# Designing a minibinder for a GrpB family protein

Our target is a GrpB family protein from Streptomycetaceae.

Target sequence: MADLDEPIHVVAPDPAWGDQGRTLVHDISAALRGLPVDVAHIGSTAVPGLEAKPVIDVQVGCPAGRIEVAVARIERLGFEWLGEAGVPGRQYLRRRSGLPANVHVVGRQGRLWADNLLFRDYLITHPDAVARYAAAKREAARRAPTLLAYSDLKAQIVAEIMGAARGAADGGRAS

Starting binder: MRRLSDEEFEELLEQLLGLSEELYEAFEGYQNGDSDAFEQIYITSSKMSKLIDEYSDNSDPELQKVLRFFKFSFAAFFDSK

The predicted pose of the binder on its target:
């Protein structure tokens, strides 16, 4: 098993992350041309003003029967495939040459696809949640210099924000 | 923190494996769209994290390898957010 764990640093928001995300979405979409996929910039670098690890996250929503082909094409862009890497139903790819990036291949229209967009979109529209998440990430990064420990320490704030985002979405869907 | 006896280590492994089974079931519910499954992933992950933290200062490298393996099973889920 490839070692998922790596050193981390949380840095101030970088306005370049938006353009970097768009570029990576474009490159992955081009590599997957002809496949019925959706591609989106997700995670903290997709939220203007949010402190983050300087690593671009892109999510690919892919039909179950096309996942192996999609992974193989993404590998040709220089990504290393790490399998599900602790998240059942998600294929995880990592590139650290050049601009650091992660790619998450998930079920098209699946729960992981929807929740990662909901989380992102909630933060984009809720500056108070951004401030709370940023503070929690700073504290987690001070206590844990490596990815797995850092991710564990932020689990509570992630769960709180996800619950709030889901609550807002449920109330907003009243017909 | 002192090295665990073989019995203490086995008891810890049984607890971690039990929580790992609960976590796997919660992930299955999550993928199936069950409304409570995200919260269940978090609750079970929190229990596992607390158990692992009880031994975080233990200097036994074999114990730390085992604890890291189980932390891997839940921590990555929260990284993608």
């Amino acid at each position: 098993m490839a070692d998922l764990d790596e050193p981390i640093h949380v840095v101030a928001p970088d306005p370049a992350w938006g353009d970097q995300g768009r570029t990576l979405v474009h490159d992955i979409s081009a590599a997957l041309r002809g496949l019925p996929v959706d591609v989106a910039h997700i995670g903290s670098t997709a939220v203007p003003g949010l402190e983050a690890k300087p690593v671009i996250d892109v999510q690919v929503g892919c039909p179950a029967g096309r996942i192996e082909v999609a992974v193989a094409r993404i590998e040709r862009l220089g990504f290393e495939w790490l399998g599900e890497a602790g998240v059942p139903g998600r294929q995880y790819l990592r590139r650290r040459s050049g601009l650091p990036a992660n790619v998450h291949v998930v079920g098209r229209q699946g729960r992981l696809w929807a929740d990662n967009l909901l989380f992102r979109d909630y933060l984009i529209t809720h500056p108070d949640a951004v401030a709370r998440y940023a503070a929690a990430k700073r504290e987690a990064a001070r206590r844990a210099p490596t990815l797995l420990a850092y991710s564990d320490l932020k689990a509570q704030i992630v769960a709180e924000i996800m619950g709030a985002a889901r609550g807002a979405a449920d109330g907003g869907r009243a017909s | 923190m002192r090295r665990l006896s073989d019995e203490e280590f086995e008891e810890l492994l049984e607890q971690l494996l039990g929580l790992s089974e609960e976590l796997y079931e919660a992930f299955e519910g999550y993928q199936n769209g069950d409304s409570d499954a995200f919260e269940q992933i978090y609750i079970t992950s929190s229990k596992m994290s607390k158990l692992i933290d009880e031994y975080s200062d233990n200097s036994d490298p074999e114990l730390q390898k085992v604890l890291r393996f189980f932390k891997f099973s839940f921590a990555a889920f929260f990284d993608s957010k």

Every structure here is predicted, and every verdict on binding is computed from those structures rather than measured.

## The binder's second and third helices

We begin with Phe38His/Ala75Ser, which is predicted to reduce affinity sharply. The binder's Phe38 rests on the target's Ala159 and Met162, and its Ala75 on the target's Leu148 and Asp152. With both made more polar, the model cannot place the binder reliably. Losing nonpolar contact is a plausible cause, but we can't tell which mutation matters more.

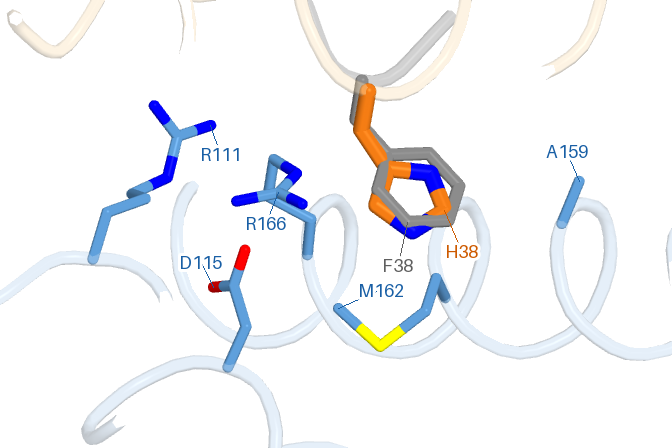
Phe38His near the target's Ala159 and Met162, with the old side chain in gray, the new one in orange and target residues in blue. Only one of the repeated predictions is pictured each time, with dashes for its possible hydrogen bonds; the description keeps to bonds found in a majority of the models.

With Ala76Asn, in the third helix, the complex is predicted to form less readily than with the starting design. Alanine only grazes the target, whereas asparagine meets the target's Leu4 and hydrogen-bonds to its Arg90. That sounds useful, but the binder's Phe72 and Asp79 each lose a contact, so the larger polar group may unsettle its neighbors.

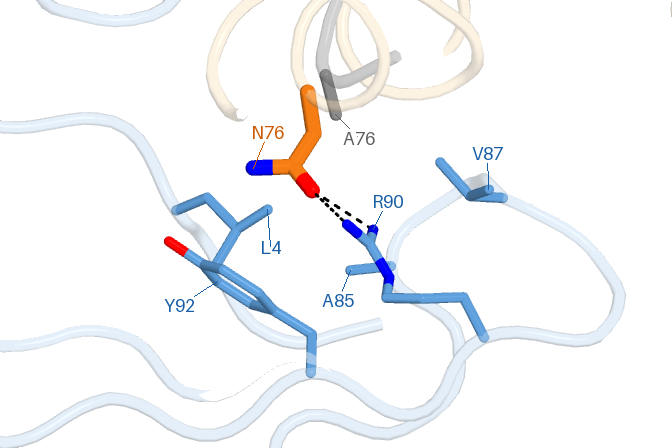
Ala76Asn with the target's Leu4, Ala85, Val87 and Arg90.

## The binder's C-terminal end

Lys81Thr is a large predicted step back from the best design so far, still our starting sequence. Lysine lies along the target's Phe119 and Val158 and hydrogen-bonds to its Asn116. Threonine keeps the nonpolar contacts and trades that bond for others, to the target's Ser44, Tyr133 and Lys154. Perhaps a short side chain fills this site poorly, however many polar partners it finds.

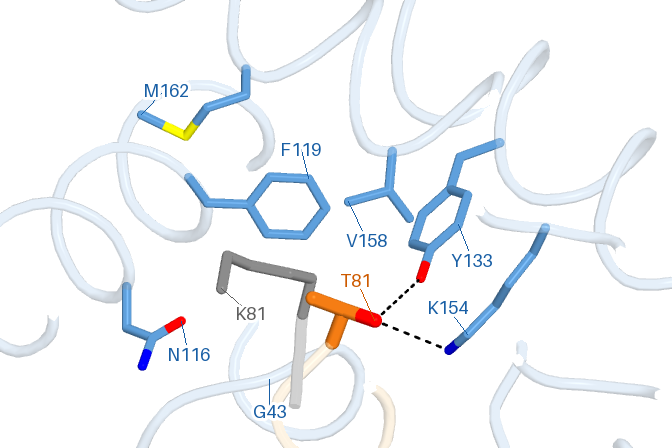
Lys81Thr with the target's Asn116, Phe119, Tyr133, Lys154 and Val158.

Next comes Phe72Glu/Lys81Phe, which strengthens predicted binding. At binder position 72, glutamate gives up the ring's contacts with the target's Met1, Leu4, Ala85 and Gly86, keeps Leu148, and sits near the like charge of Asp3. At position 81, phenylalanine spreads across the target's Leu112, Asp115, Asn116, Phe119, Val158 and Met162. Filling that largely nonpolar site is an appealing explanation, though this round doesn't separate the two mutations. We carry both forward.

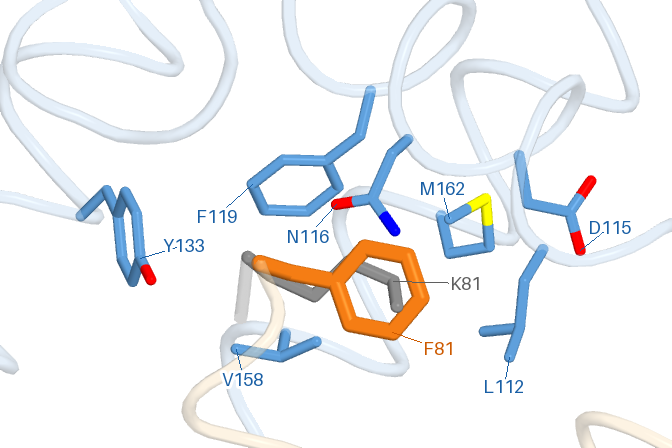
Lys81Phe with the target's Leu112, Asp115, Asn116, Phe119, Val158 and Met162.

## Along the third helix

On this new background, Phe78Ile is modelled as a strongly affinity-reducing change. The binder's ring lies over the target's Ala155 and Val158. Isoleucine touches Lys154 and Ala155 but misses Val158, and the salt bridge from the binder's Lys71 to the target's Asp152 disappears. A branched side chain seems a poor substitute for a flat ring here.

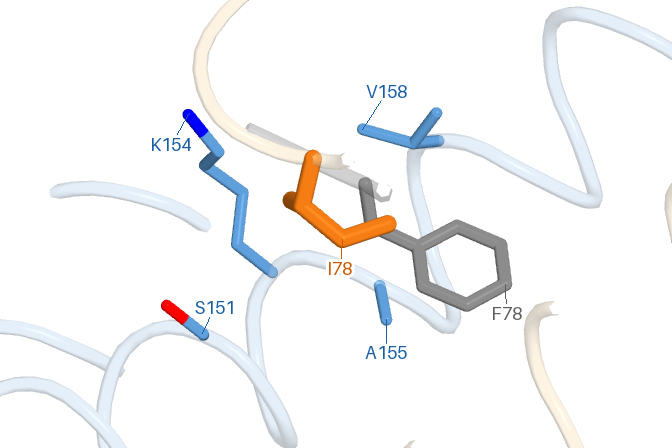
Phe78Ile with the target's Ser151, Lys154, Ala155 and Val158.

With Lys71Phe/Ala75Ile, we expect the complex to form less readily. Phenylalanine reaches the target's Leu4, Leu147 and Leu148, but cannot replace lysine's salt bridge to Asp152. Isoleucine meets the target's Ser151 instead of Leu148, and the binder's Ser49 loses its hydrogen bond to Asp152. Depriving that aspartate of partners may be costly, though either mutation could be responsible.

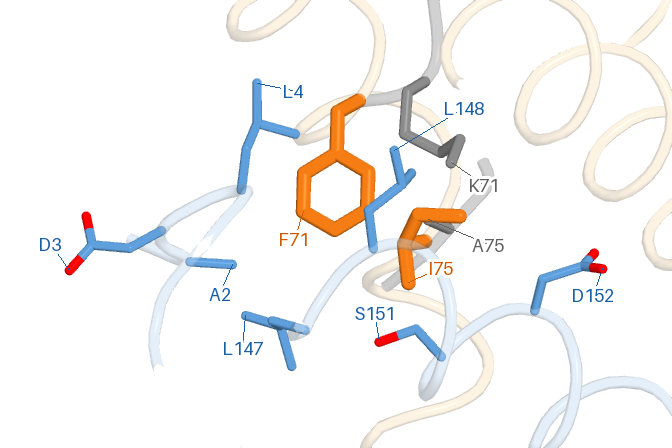
Lys71Phe/Ala75Ile with the target's Leu4, Leu147, Leu148, Ser151 and Asp152.

Ser80Met is a predicted improvement on the best design so far. Serine makes only glancing contact, while methionine extends to the target's Val87, Arg90, His104 and Leu112. Its long, flexible, nonpolar side chain presumably fills space that serine leaves empty, outweighing a lost salt bridge between the binder's Asp79 and the target's Lys154. We keep Met80.

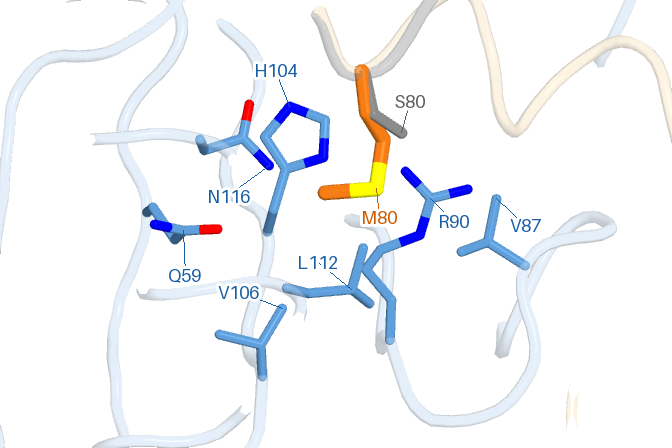
Ser80Met with the target's Val87, Arg90, His104 and Leu112.

Now Phe78Leu, which greatly weakens predicted binding. Leucine touches the target's Ser151 in place of Ala155 and Val158, and the binder's Lys71 again loses its salt bridge. Leucine and isoleucine are both hydrophobic, so the ring's size and shape are probably what count.

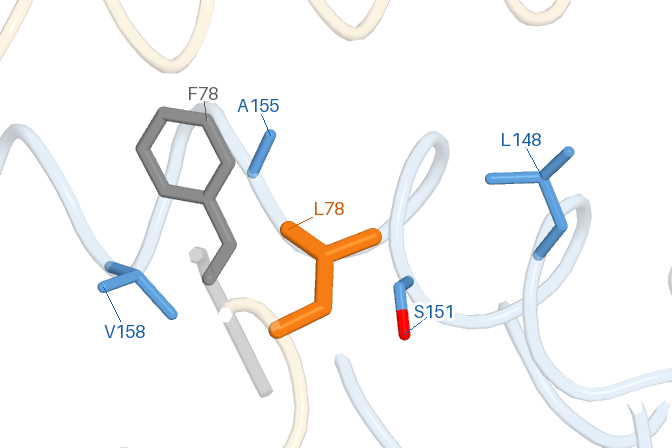
Phe78Leu with the target's Leu148, Ser151, Ala155 and Val158.

## The first and second helices

Phe27Ser, in the binder's first helix, is computed to lower affinity substantially. Both side chains touch the target's Pro88, so the contacts alone don't explain this. Aromatic rings stack well against proline, and serine may simply cover too little of it.

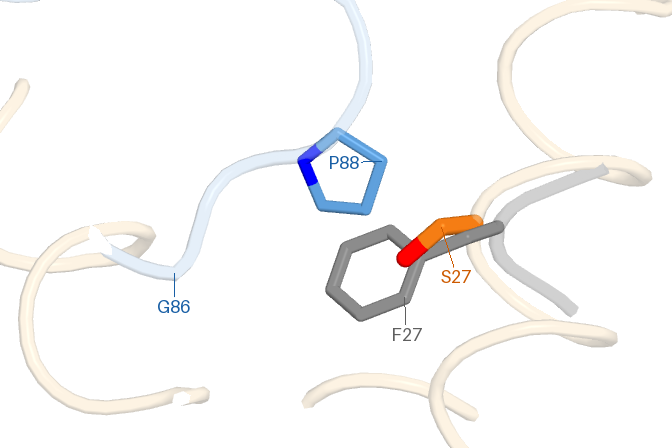
Phe27Ser with the target's Gly86 and Pro88.

After Tyr42Gly, the complex is predicted to form far less readily. Tyrosine, on the binder's second helix, covers the target's Ala155, Gln156 and Ala159; glycine just skims Ala155. Farther away, the binder loses polar links to the target's Arg111 and Asp152. Removing the ring probably lets the binder shift, and glycine may also loosen the helix.

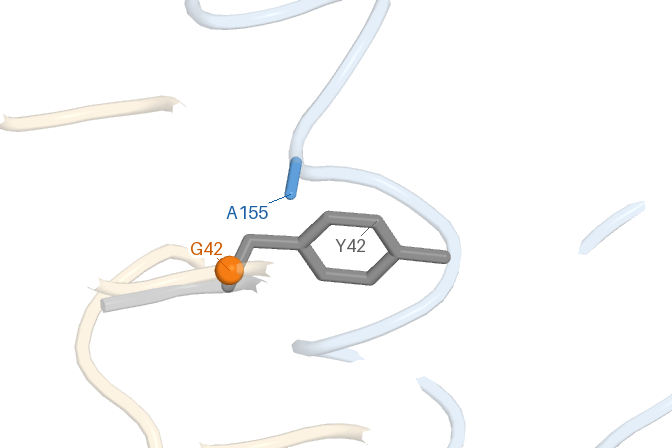
Tyr42Gly near the target's Ala155, with the old binder laid onto the new pose.

## Around the target's Leu148 and Val158

Glu72Ala comes out ahead of the best design so far in the prediction. Glutamate leans on the target's Leu148, and alanine only brushes that area. Yet the binder's Phe74 and Ala75 gain contact with the target's Asp152, and its Ala76 with Gly86. A small, neutral, helix-friendly residue may let the helix settle closer, while removing negative charge near the target's acidic N-terminal stretch. Ala72 goes forward.

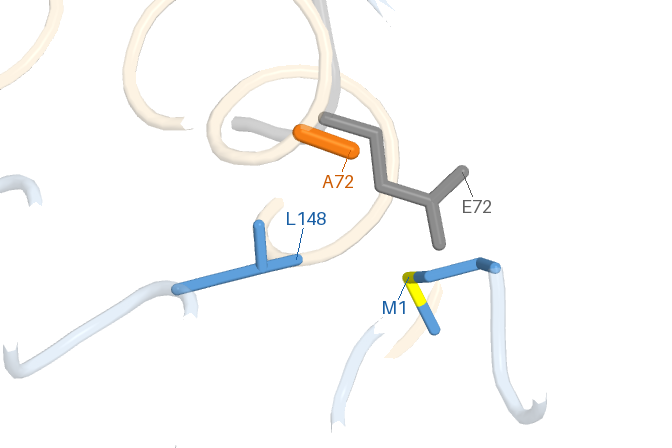
Glu72Ala with the target's Met1 and Leu148.

Gln31Met/Phe78Ile is expected to weaken binding considerably. Methionine exchanges glutamine's hydrogen bond to the backbone of the target's Pro88 for contacts with Gly89 and Leu112. Isoleucine does reach the target's Val158 this time, but the backbone hydrogen bond from binder position 78 to the target's Lys154 goes, as does the binder's Lys71 salt bridge. Since Phe78Ile alone fared so poorly earlier, it could explain the drop, leaving Met31's effect unknown.

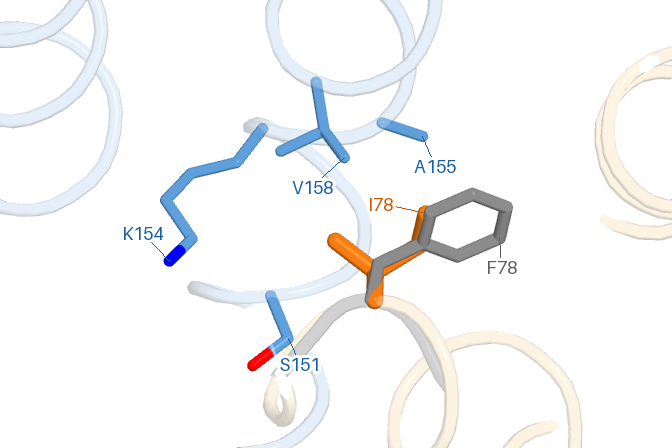
Phe78Ile with the target's Ser151, Lys154, Ala155 and Val158.

## Beside the target's Arg111

Tyr30Ile is predicted to be an affinity-reducing change. Isoleucine preserves tyrosine's contacts with the target's Arg111 and Leu112, but has no hydroxyl to bond with Asp115. The binder's Gln31 and Asp34 also lose their hydrogen bonds, although its Gly33 gains one. Tyrosine's combination of a ring and a polar tip appears to suit this mixed surface.

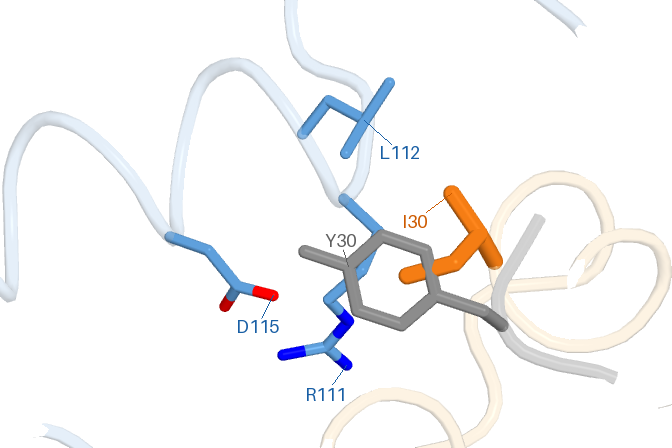
Tyr30Ile with the target's Arg111, Leu112 and Asp115.

## Near the start of the third helix

With Ser73Gly, the modelled complex forms about as readily as before. Either residue makes only marginal contact with the target's Gly86, so there seems little to gain or lose. We stay with serine.

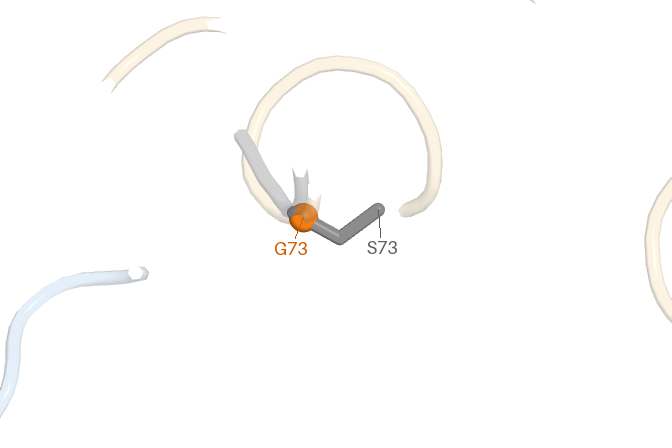
Ser73Gly, with no target residue close enough to be drawn.

Lys71Phe, now on its own, is a predicted regression from the best design so far. The ring touches the target's Leu148 and Ser151, but the salt bridge to Asp152 is gone, and the binder's Phe74 and Ala75 lose contact with that aspartate too. This suggests that added nonpolar surface doesn't repay the lost charge pairing.

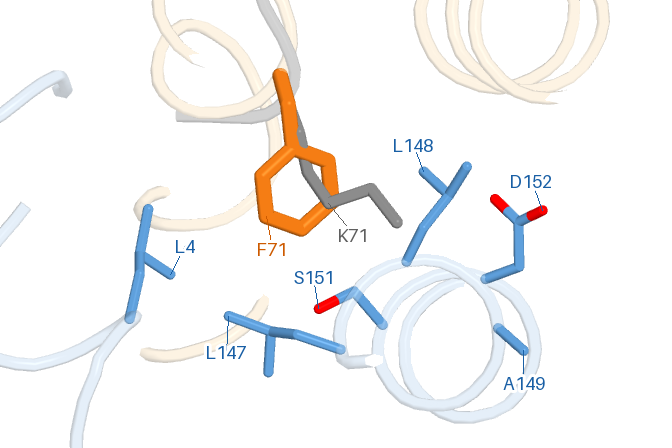
Lys71Phe with the target's Leu148, Ser151 and Asp152.

## What this target wants

The best design overall differs from the start by Phe72Ala/Ser80Met/Lys81Phe. Its predicted binding is far stronger, and its interface is modelled with confidence.

Final binder: MRRLSDEEFEELLEQLLGLSEELYEAFEGYQNGDSDAFEQIYITSSKMSKLIDEYSDNSDPELQKVLRFFKASFAAFFDMF

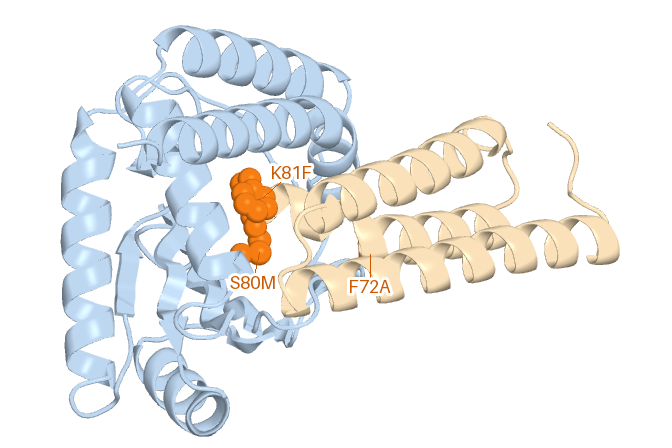
The whole final complex, with the target in pale blue, the binder in pale orange and the side chains that differ from the start as orange spheres.

The predictions favor aromatic rings at several binder positions: Phe78 over the target's Ala155 and Val158, Tyr42 over its Ala155 to Ala159 stretch, and Phe27 against its Pro88. At the binder's C-terminal end, they favor large nonpolar side chains, with Met80 reaching the target's Val87 and His104, and Phe81 lying among its Phe119, Val158 and Met162. The support for Phe81 comes from a paired mutation, and the case for keeping Phe38 and Ala75 also rests on pairs.

The models also prefer particular polar partners: the binder's Lys71 for the target's Asp152, and the binder's Tyr30 for the target's Asp115. On the third helix, alanine does better than glutamate at position 72 and better than asparagine at 76, while position 73 accepts serine or glycine.

The predictions argue against shrinking the rings at binder positions 27, 30, 42 and 78, even to another hydrophobic side chain where that was tried. They also argue against trading away the Lys71 salt bridge, or shortening position 81 to threonine for the sake of extra hydrogen bonds.